The target is the ParE toxin of the parDE type II toxin-antitoxin system from Chitinophaga.

Target sequence: MSYTIAYQKVAIEEYELAIDWYAERSEQAAENLVIAIKEKLDLLRTEPDRYRKTYRQFREVALKKYPYSIVYFINEADKMVIITSIYHHKRSPLNKYKKK

Starting antibody Fv, numbered sequentially along each chain: VH: QVQLQESGPGLVKPSETLSVTCTVSGGDISSSGAELGWIRQPPGKGLEWIGSIYSDGSTYYNPSLKSRVTISVDTSKNQFSLKLSSVTAADTAVYYCARVREFPSLFSEGSLPTAFRHWGQGTLVTVSS VL: DIQMTQSPSTLSASVGDSVTITCRASQSDDAGLAWYQQKPGKAPKLLIYKASRLRSGVPSRFSGSGSGTEFTLTISSLQPDDFATYYCQQKYGNTFTFGQGTKLEIK

Computed backbone of the complex, before any changes:
């Protein structure tokens, strides 16, 4: 069964800022970040419950080699995955869920 | 880091063809989402976009200059070039090459930054009889 | 054809002032507006894209706002390094258009 992905406005903005930050320093790193994010989104379309809840209804999946996680929740009634943040690991308030 | 550098003759006679080349380093000019542009600035005046070439070879030109402009790419040298034919004194300007690099949005519709992030230093080309 | 009009053409201000530059487009596009800073003898530098998004490394005293056909660049608490010429720019389809420029001079 496939889920539809939707994005909160802030998640879209965080993605664009992250890509911009890496593109200023290394376009290859920015390309690899795009790939890493899209690979995790593809996994969430089919296995959104693969990652355990980290806080209330929210779940998160860390990216390899990047200090970011995708934060989301599942709307089972509508078969949707709602992406709420592309979260930089240095941000509060979810520091206790960081794997660093 | 991506760097751009213009090179050209500096002086061109009226009615001849102005030719400027931009060398790109720190990035492949064939990269998907890259747009390579030429912008000029007459002394003491504003910026004027001349035209662009995309990674797929598509070219787009300022309508006011279109009949005289050719932009081309040499991928083996990682260079792109501007030719402007039939020049007059009005074509005296600093010529800049510049680059947009777009990355995919989270959804397939492009909501990308469309601004020139990388610029060459500029090269003055004087048209003088 | 798309026209971009900046106002004012020249602006005099002192260090510490707050200034606003306006850019008006003849047509609206979803691509958003960019702002560039240019100092004499130098290439333009991108400051703001998508109307309000600061490029990485640009000081937070720069801000952009607006949508549709009217946009502003605001510089709060002017520093000596901020005296330069500013250009707005839009892209419609495949065509880029720059405003005529605003020269910000020390009073």

All structures and binding outcomes here are computed predictions, and none has been measured.

Problem: With tyrosine in place of VH Ser105 and serine in place of VL Arg53, is the candidate predicted to bind more strongly or more weakly than the starting design?

Solution: Far more weakly, so the start remains the working design. Ser105, in CDR-H3, grazes target Tyr15 and Lys38, while Arg53, in CDR-L2, pairs with target Glu16 and rests against Leu17. The candidate has no reliable pose, and crowding by tyrosine or the lost charge could be responsible.

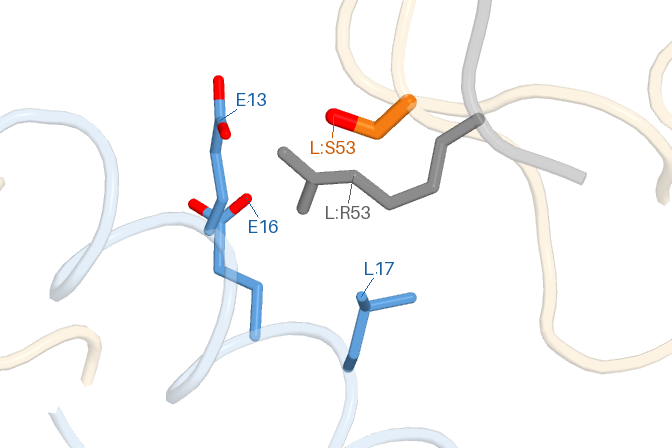
Serine in place of VL Arg53 near target Glu13, Glu16 and Leu17, with the old side chain gray, the new orange and the target blue. Each close-up shows one of several predicted models, with close polar atoms joined by dashes; the text follows the consensus of the predictions, so the two can differ.

Problem: Would tyrosine in place of VH Arg101 strengthen the predicted grip?

Solution: No, it weakens it greatly. This CDR-H3 arginine forms salt bridges with target Glu27 and Glu31. A neutral ring cannot replace them, which may be why no convincing pose emerges.

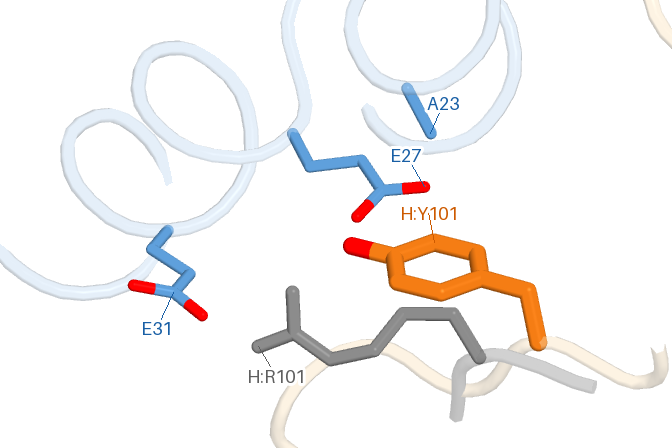
Tyrosine in place of VH Arg101, with target Ala23, Glu27 and Glu31.

Problem: In what direction, if any, would methionine in place of VH Ser111 move predicted binding?

Solution: It stays about level. Neither side chain at this CDR-H3 position keeps contact with the target, and serine remains.

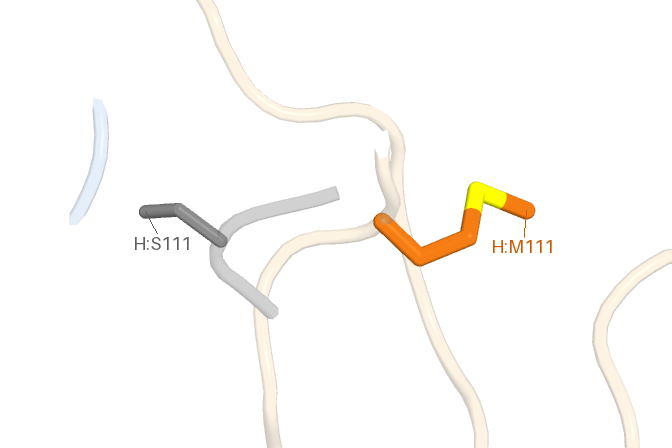
Methionine in place of VH Ser111, with the old binder overlaid on the new pose and no target residue nearby.

Problem: Judge the candidate with leucine in place of VH Arg117: does predicted binding drop?

Solution: Yes, it drops. Arg117, in CDR-H3, bridges target Asp20 and Glu24, whereas uncharged leucine only brushes Glu24. The backbone hydrogen bond from VH Leu106 to target Tyr7 also disappears. Arginine stays.

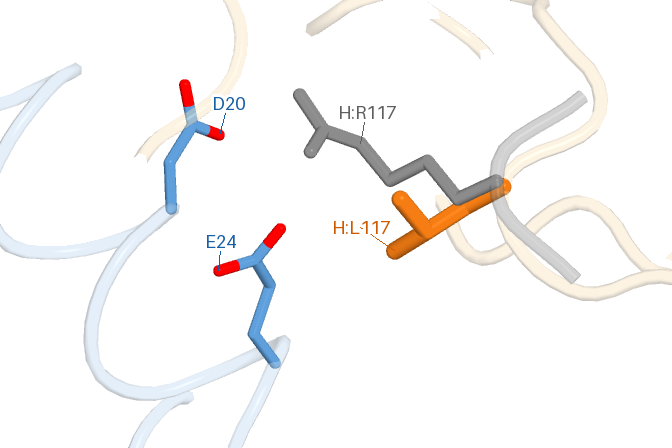
Leucine in place of VH Arg117, with target Asp20 and Glu24.

Problem: How does isoleucine in place of VH Leu112 alter predicted recognition?

Solution: Recognition improves, and this becomes the working design. Leucine makes no lasting contact from this CDR-H3 position, but isoleucine settles against Tyr15, Glu16 and Ile19 on a target helix. The VH Ser105 backbone also gains a hydrogen bond to target Lys38. Branching nearer the backbone may suit this surface better.

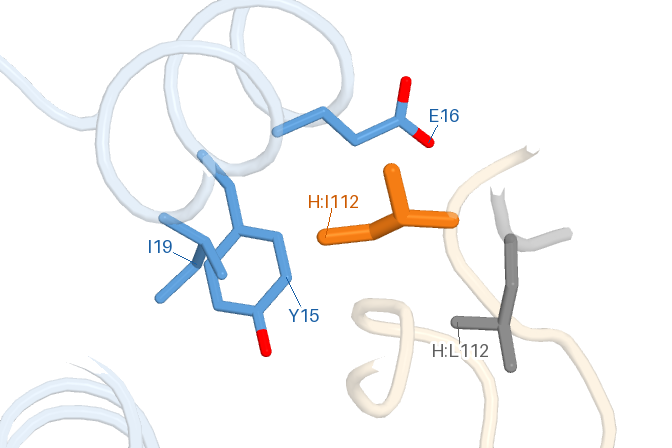
Isoleucine in place of VH Leu112, with target Tyr15, Glu16 and Ile19.

Problem: Does glycine in place of VH Arg117 make a stronger or a weaker predicted binder?

Solution: A much weaker one, with no dependable pose. Glycine has no side chain to reach target Asp20 and Glu24, and it may also loosen the loop.

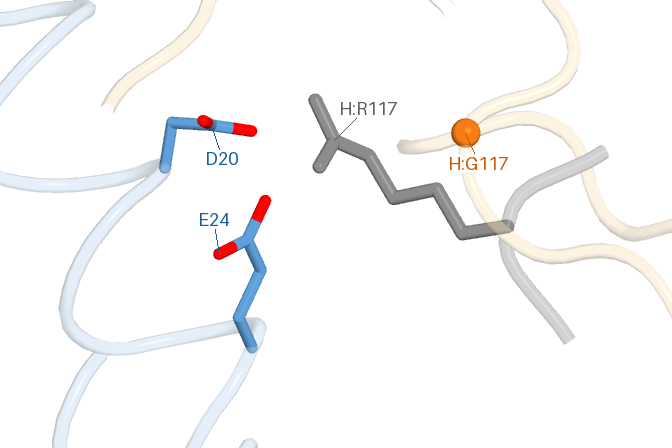
Glycine in place of VH Arg117, with target Asp20 and Glu24.

Problem: Would asparagine in place of VH Arg117 tighten the modelled grip?

Solution: No, it loosens it sharply. Short, neutral asparagine loses touch with target Asp20 and Glu24, suggesting that polarity alone is insufficient. VH Ser105 also loses its bond to target Lys38, and VL Arg55 no longer lies against Glu24.

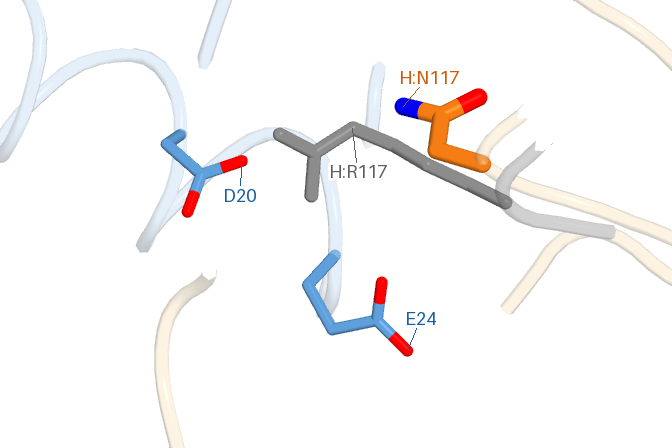
Asparagine in place of VH Arg117, with target Asp20 and Glu24.

Problem: Which way, if any, would histidine in place of VH Arg117 move predicted binding?

Solution: Steeply downward. Histidine, shorter and mostly uncharged, only skims target Asp20 and Glu24. VH Arg101 shifts to pair with them, abandoning target Glu27 and Glu31, and the VH Ser105 bond to target Lys38 is lost. One arginine apparently cannot serve both acidic patches, and Arg117 stays.

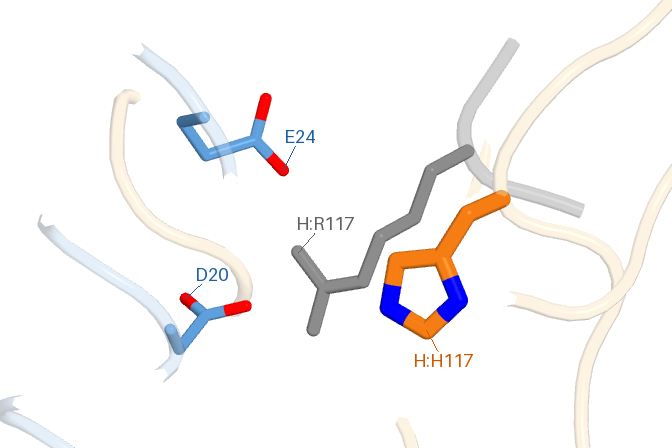
Histidine in place of VH Arg117, with target Asp20 and Glu24.

Problem: Judge lysine in place of VH Phe107: does predicted binding fall?

Solution: No, it climbs, and the mutation is carried forward. The CDR-H3 phenylalanine lies against target Tyr7 and Ile12, while lysine only lightly touches these and Lys38. The contacts do not explain the gain.

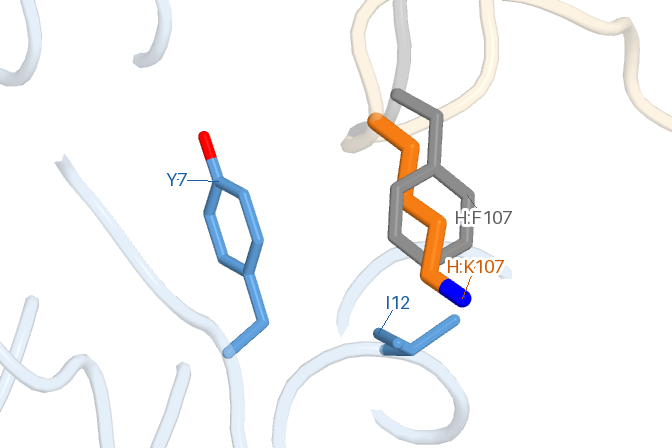
Lysine in place of VH Phe107, with target Tyr7 and Ile12.

Problem: How does proline in place of VH Ala115 affect modelled recognition?

Solution: It is essentially unchanged, so alanine stays. Neither residue engages the target from this CDR-H3 position. VH Arg117 nestles against target Glu24 and VL Arg53 gains a salt bridge to Glu13, without evident benefit.

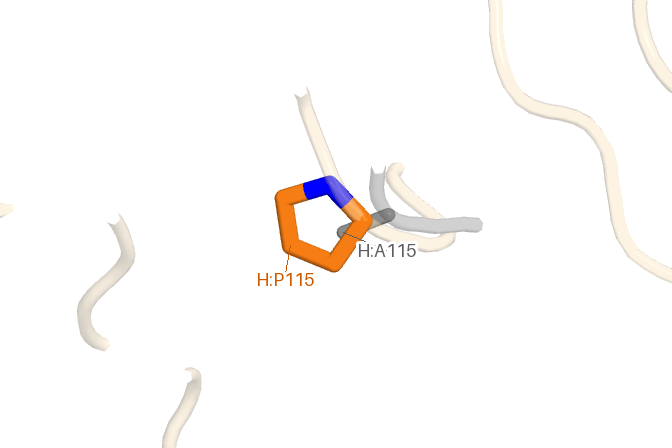
Proline in place of VH Ala115, with no target residue close enough to draw.

Problem: Is the candidate with lysine in place of VH Arg101 a stronger or a weaker predicted binder?

Solution: Neither; it is about equivalent, and arginine is retained. Lysine still lies along target Glu27 and Glu31, though it forms a salt bridge only with Glu31. Given the tyrosine result, a long, positive side chain seems to be what matters.

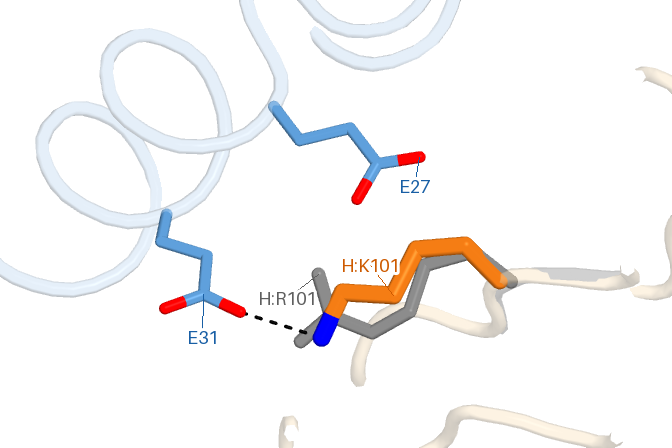
Lysine in place of VH Arg101, with target Glu27 and Glu31.

Problem: Would tyrosine in place of VH Glu35, together with isoleucine in place of VH Leu106, strengthen the predicted grip?

Solution: Yes, and both join the working design. Position 35, in CDR-H1, has no persistent target contact either way. In CDR-H3, Ile106 keeps leucine's backbone hydrogen bonds to target Tyr7 and Lys38 and its packing against Tyr7, Ile12 and Tyr15, and also reaches Leu41 and Ile86. VL Arg53 gains contact with target Leu17. Fuller hydrophobic packing is a plausible cause, but neither mutation is tested alone.

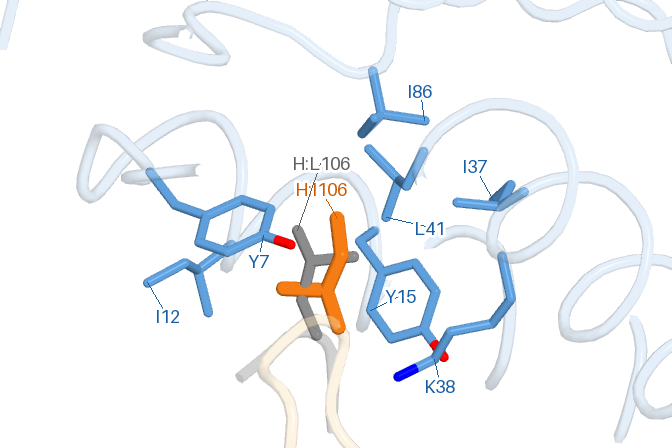
Isoleucine in place of VH Leu106, with target Tyr7, Ile12, Tyr15, Ile37, Lys38, Leu41 and Ile86.

Problem: In what direction, if any, would tyrosine in place of VH Phe103 and phenylalanine in place of VH Lys107 move predicted binding?

Solution: Far downward, so neither is kept. Like the CDR-H3 phenylalanine, Tyr103 covers target Ile19, Ala23, Ala30 and Glu31, but it trades Glu27 for Val34. Phe107 adds contact with target Ile12 and Tyr15, while VH Ile106 loses Ile12, and the backbones of VH 105 to 107 all release target Lys38. The loop may be displaced, though the mutations' effects cannot be separated.

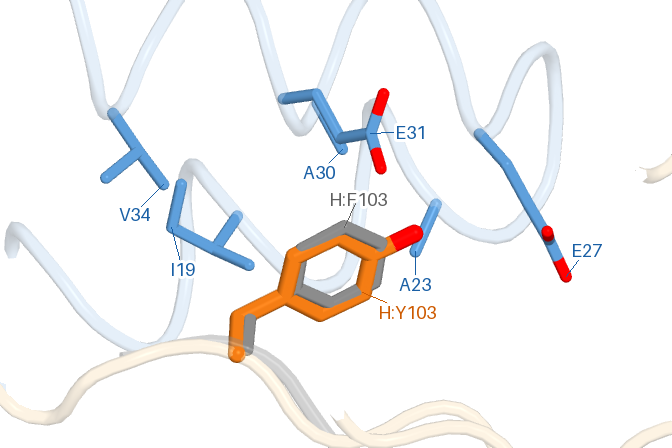
Tyrosine in place of VH Phe103, with target Ile19, Ala23, Glu27, Ala30, Glu31 and Val34.

Problem: Judge lysine in place of VH Pro104: does modelled binding drop?

Solution: No, it holds roughly steady, and proline stays. Lysine gives up contact with target Val34 but preserves this CDR-H3 position's backbone hydrogen bond to Tyr15, which may matter more than the side chain.

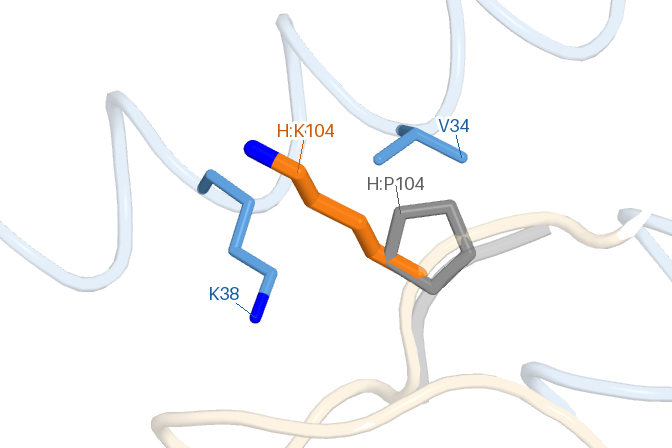
Lysine in place of VH Pro104, with target Val34 and Lys38.

Problem: How do tryptophan in place of VH Phe103 and glutamine in place of VH Ile106 alter predicted recognition?

Solution: It worsens greatly, and both are dropped. Tryptophan touches the same target residues as phenylalanine. Glutamine hydrogen-bonds to target Tyr7 and Tyr15 but loses Ile12, Leu41 and Ile86, and the loop's backbone bonds to Lys38 vanish. A polar group probably suits this hydrophobic patch poorly, although tryptophan's bulk may contribute.

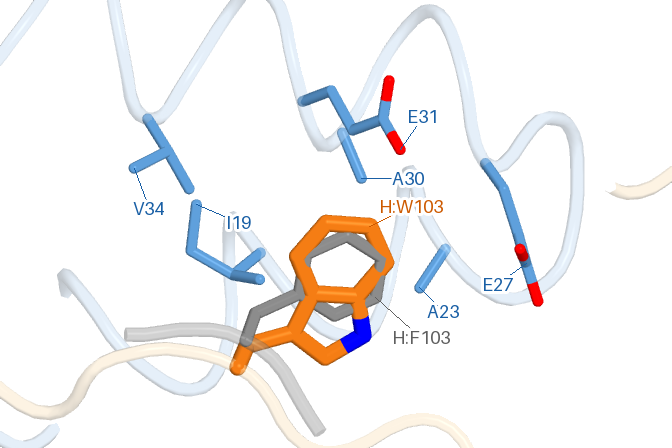
Tryptophan in place of VH Phe103, with target Ile19, Ala23, Glu27, Ala30, Glu31 and Val34.

Problem: With lysine in place of both VH Pro104 and VH Arg117, is the candidate a stronger or a weaker predicted binder?

Solution: Neither; it is about level, and the working design stands. Lys104 again keeps the backbone bond to target Tyr15 and loses Val34. Lys117 pairs with target Glu24 but not Asp20. Unlike the other replacements at 117, it retains a full positive charge, which probably explains the tolerance.

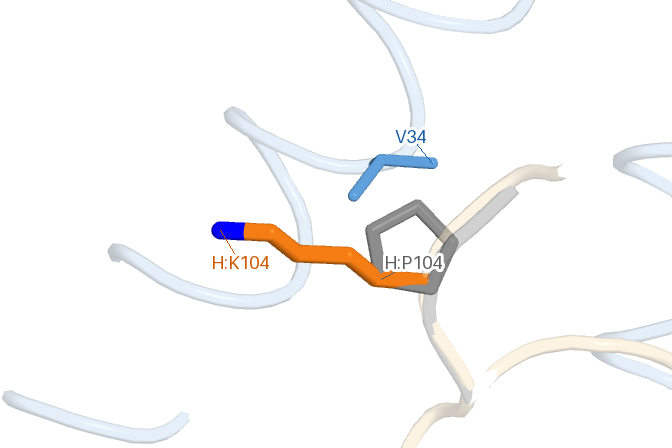
Lysine in place of VH Pro104, with target Val34.

The best design overall carries VH Tyr35, Ile106, Lys107 and Ile112. It has a confidently modelled interface and is predicted to bind far better than the start.

Final sequence: VH: QVQLQESGPGLVKPSETLSVTCTVSGGDISSSGAYLGWIRQPPGKGLEWIGSIYSDGSTYYNPSLKSRVTISVDTSKNQFSLKLSSVTAADTAVYYCARVREFPSIKSEGSIPTAFRHWGQGTLVTVSS VL: DIQMTQSPSTLSASVGDSVTITCRASQSDDAGLAWYQQKPGKAPKLLIYKASRLRSGVPSRFSGSGSGTEFTLTISSLQPDDFATYYCQQKYGNTFTFGQGTKLEIK

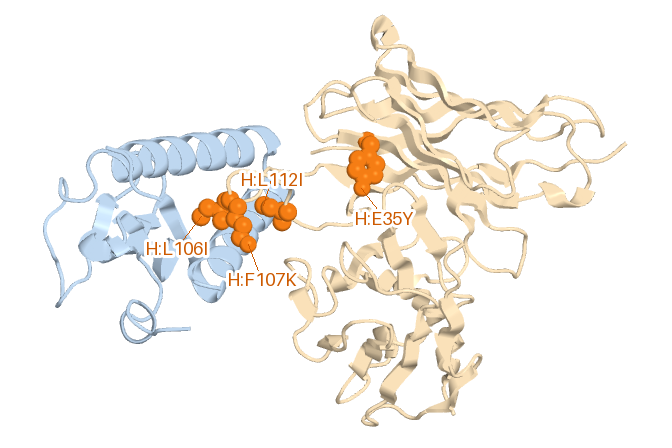
The final complex, with the target pale blue, the binder pale orange and the mutated side chains as orange spheres.

The predictions favor long, positive side chains facing this target's acidic helical surface: arginine, or lysine, at VH 101 for Glu27 and Glu31 and at VH 117 for Asp20 and Glu24. VH Arg99 and VL Lys50, Arg53 and Arg55 add further salt bridges.

They also favor close hydrophobic packing from CDR-H3, with Phe103 over target Ile19, Ala23 and Ala30, Ile112 against Tyr15 and Ile19, and Ile106 reaching Tyr7, Ile12, Leu41 and Ile86. Lysine is preferred to phenylalanine at VH 107, and the loop's backbone bonds to target Tyr7, Tyr15 and Lys38 appear worth preserving.

The clearest thing to avoid is losing the charge at VH 101 or 117. Larger rings at VH 103, tyrosine at VH 105, glutamine at VH 106 and serine at VL 53 are also suspect, though each is seen only alongside another mutation.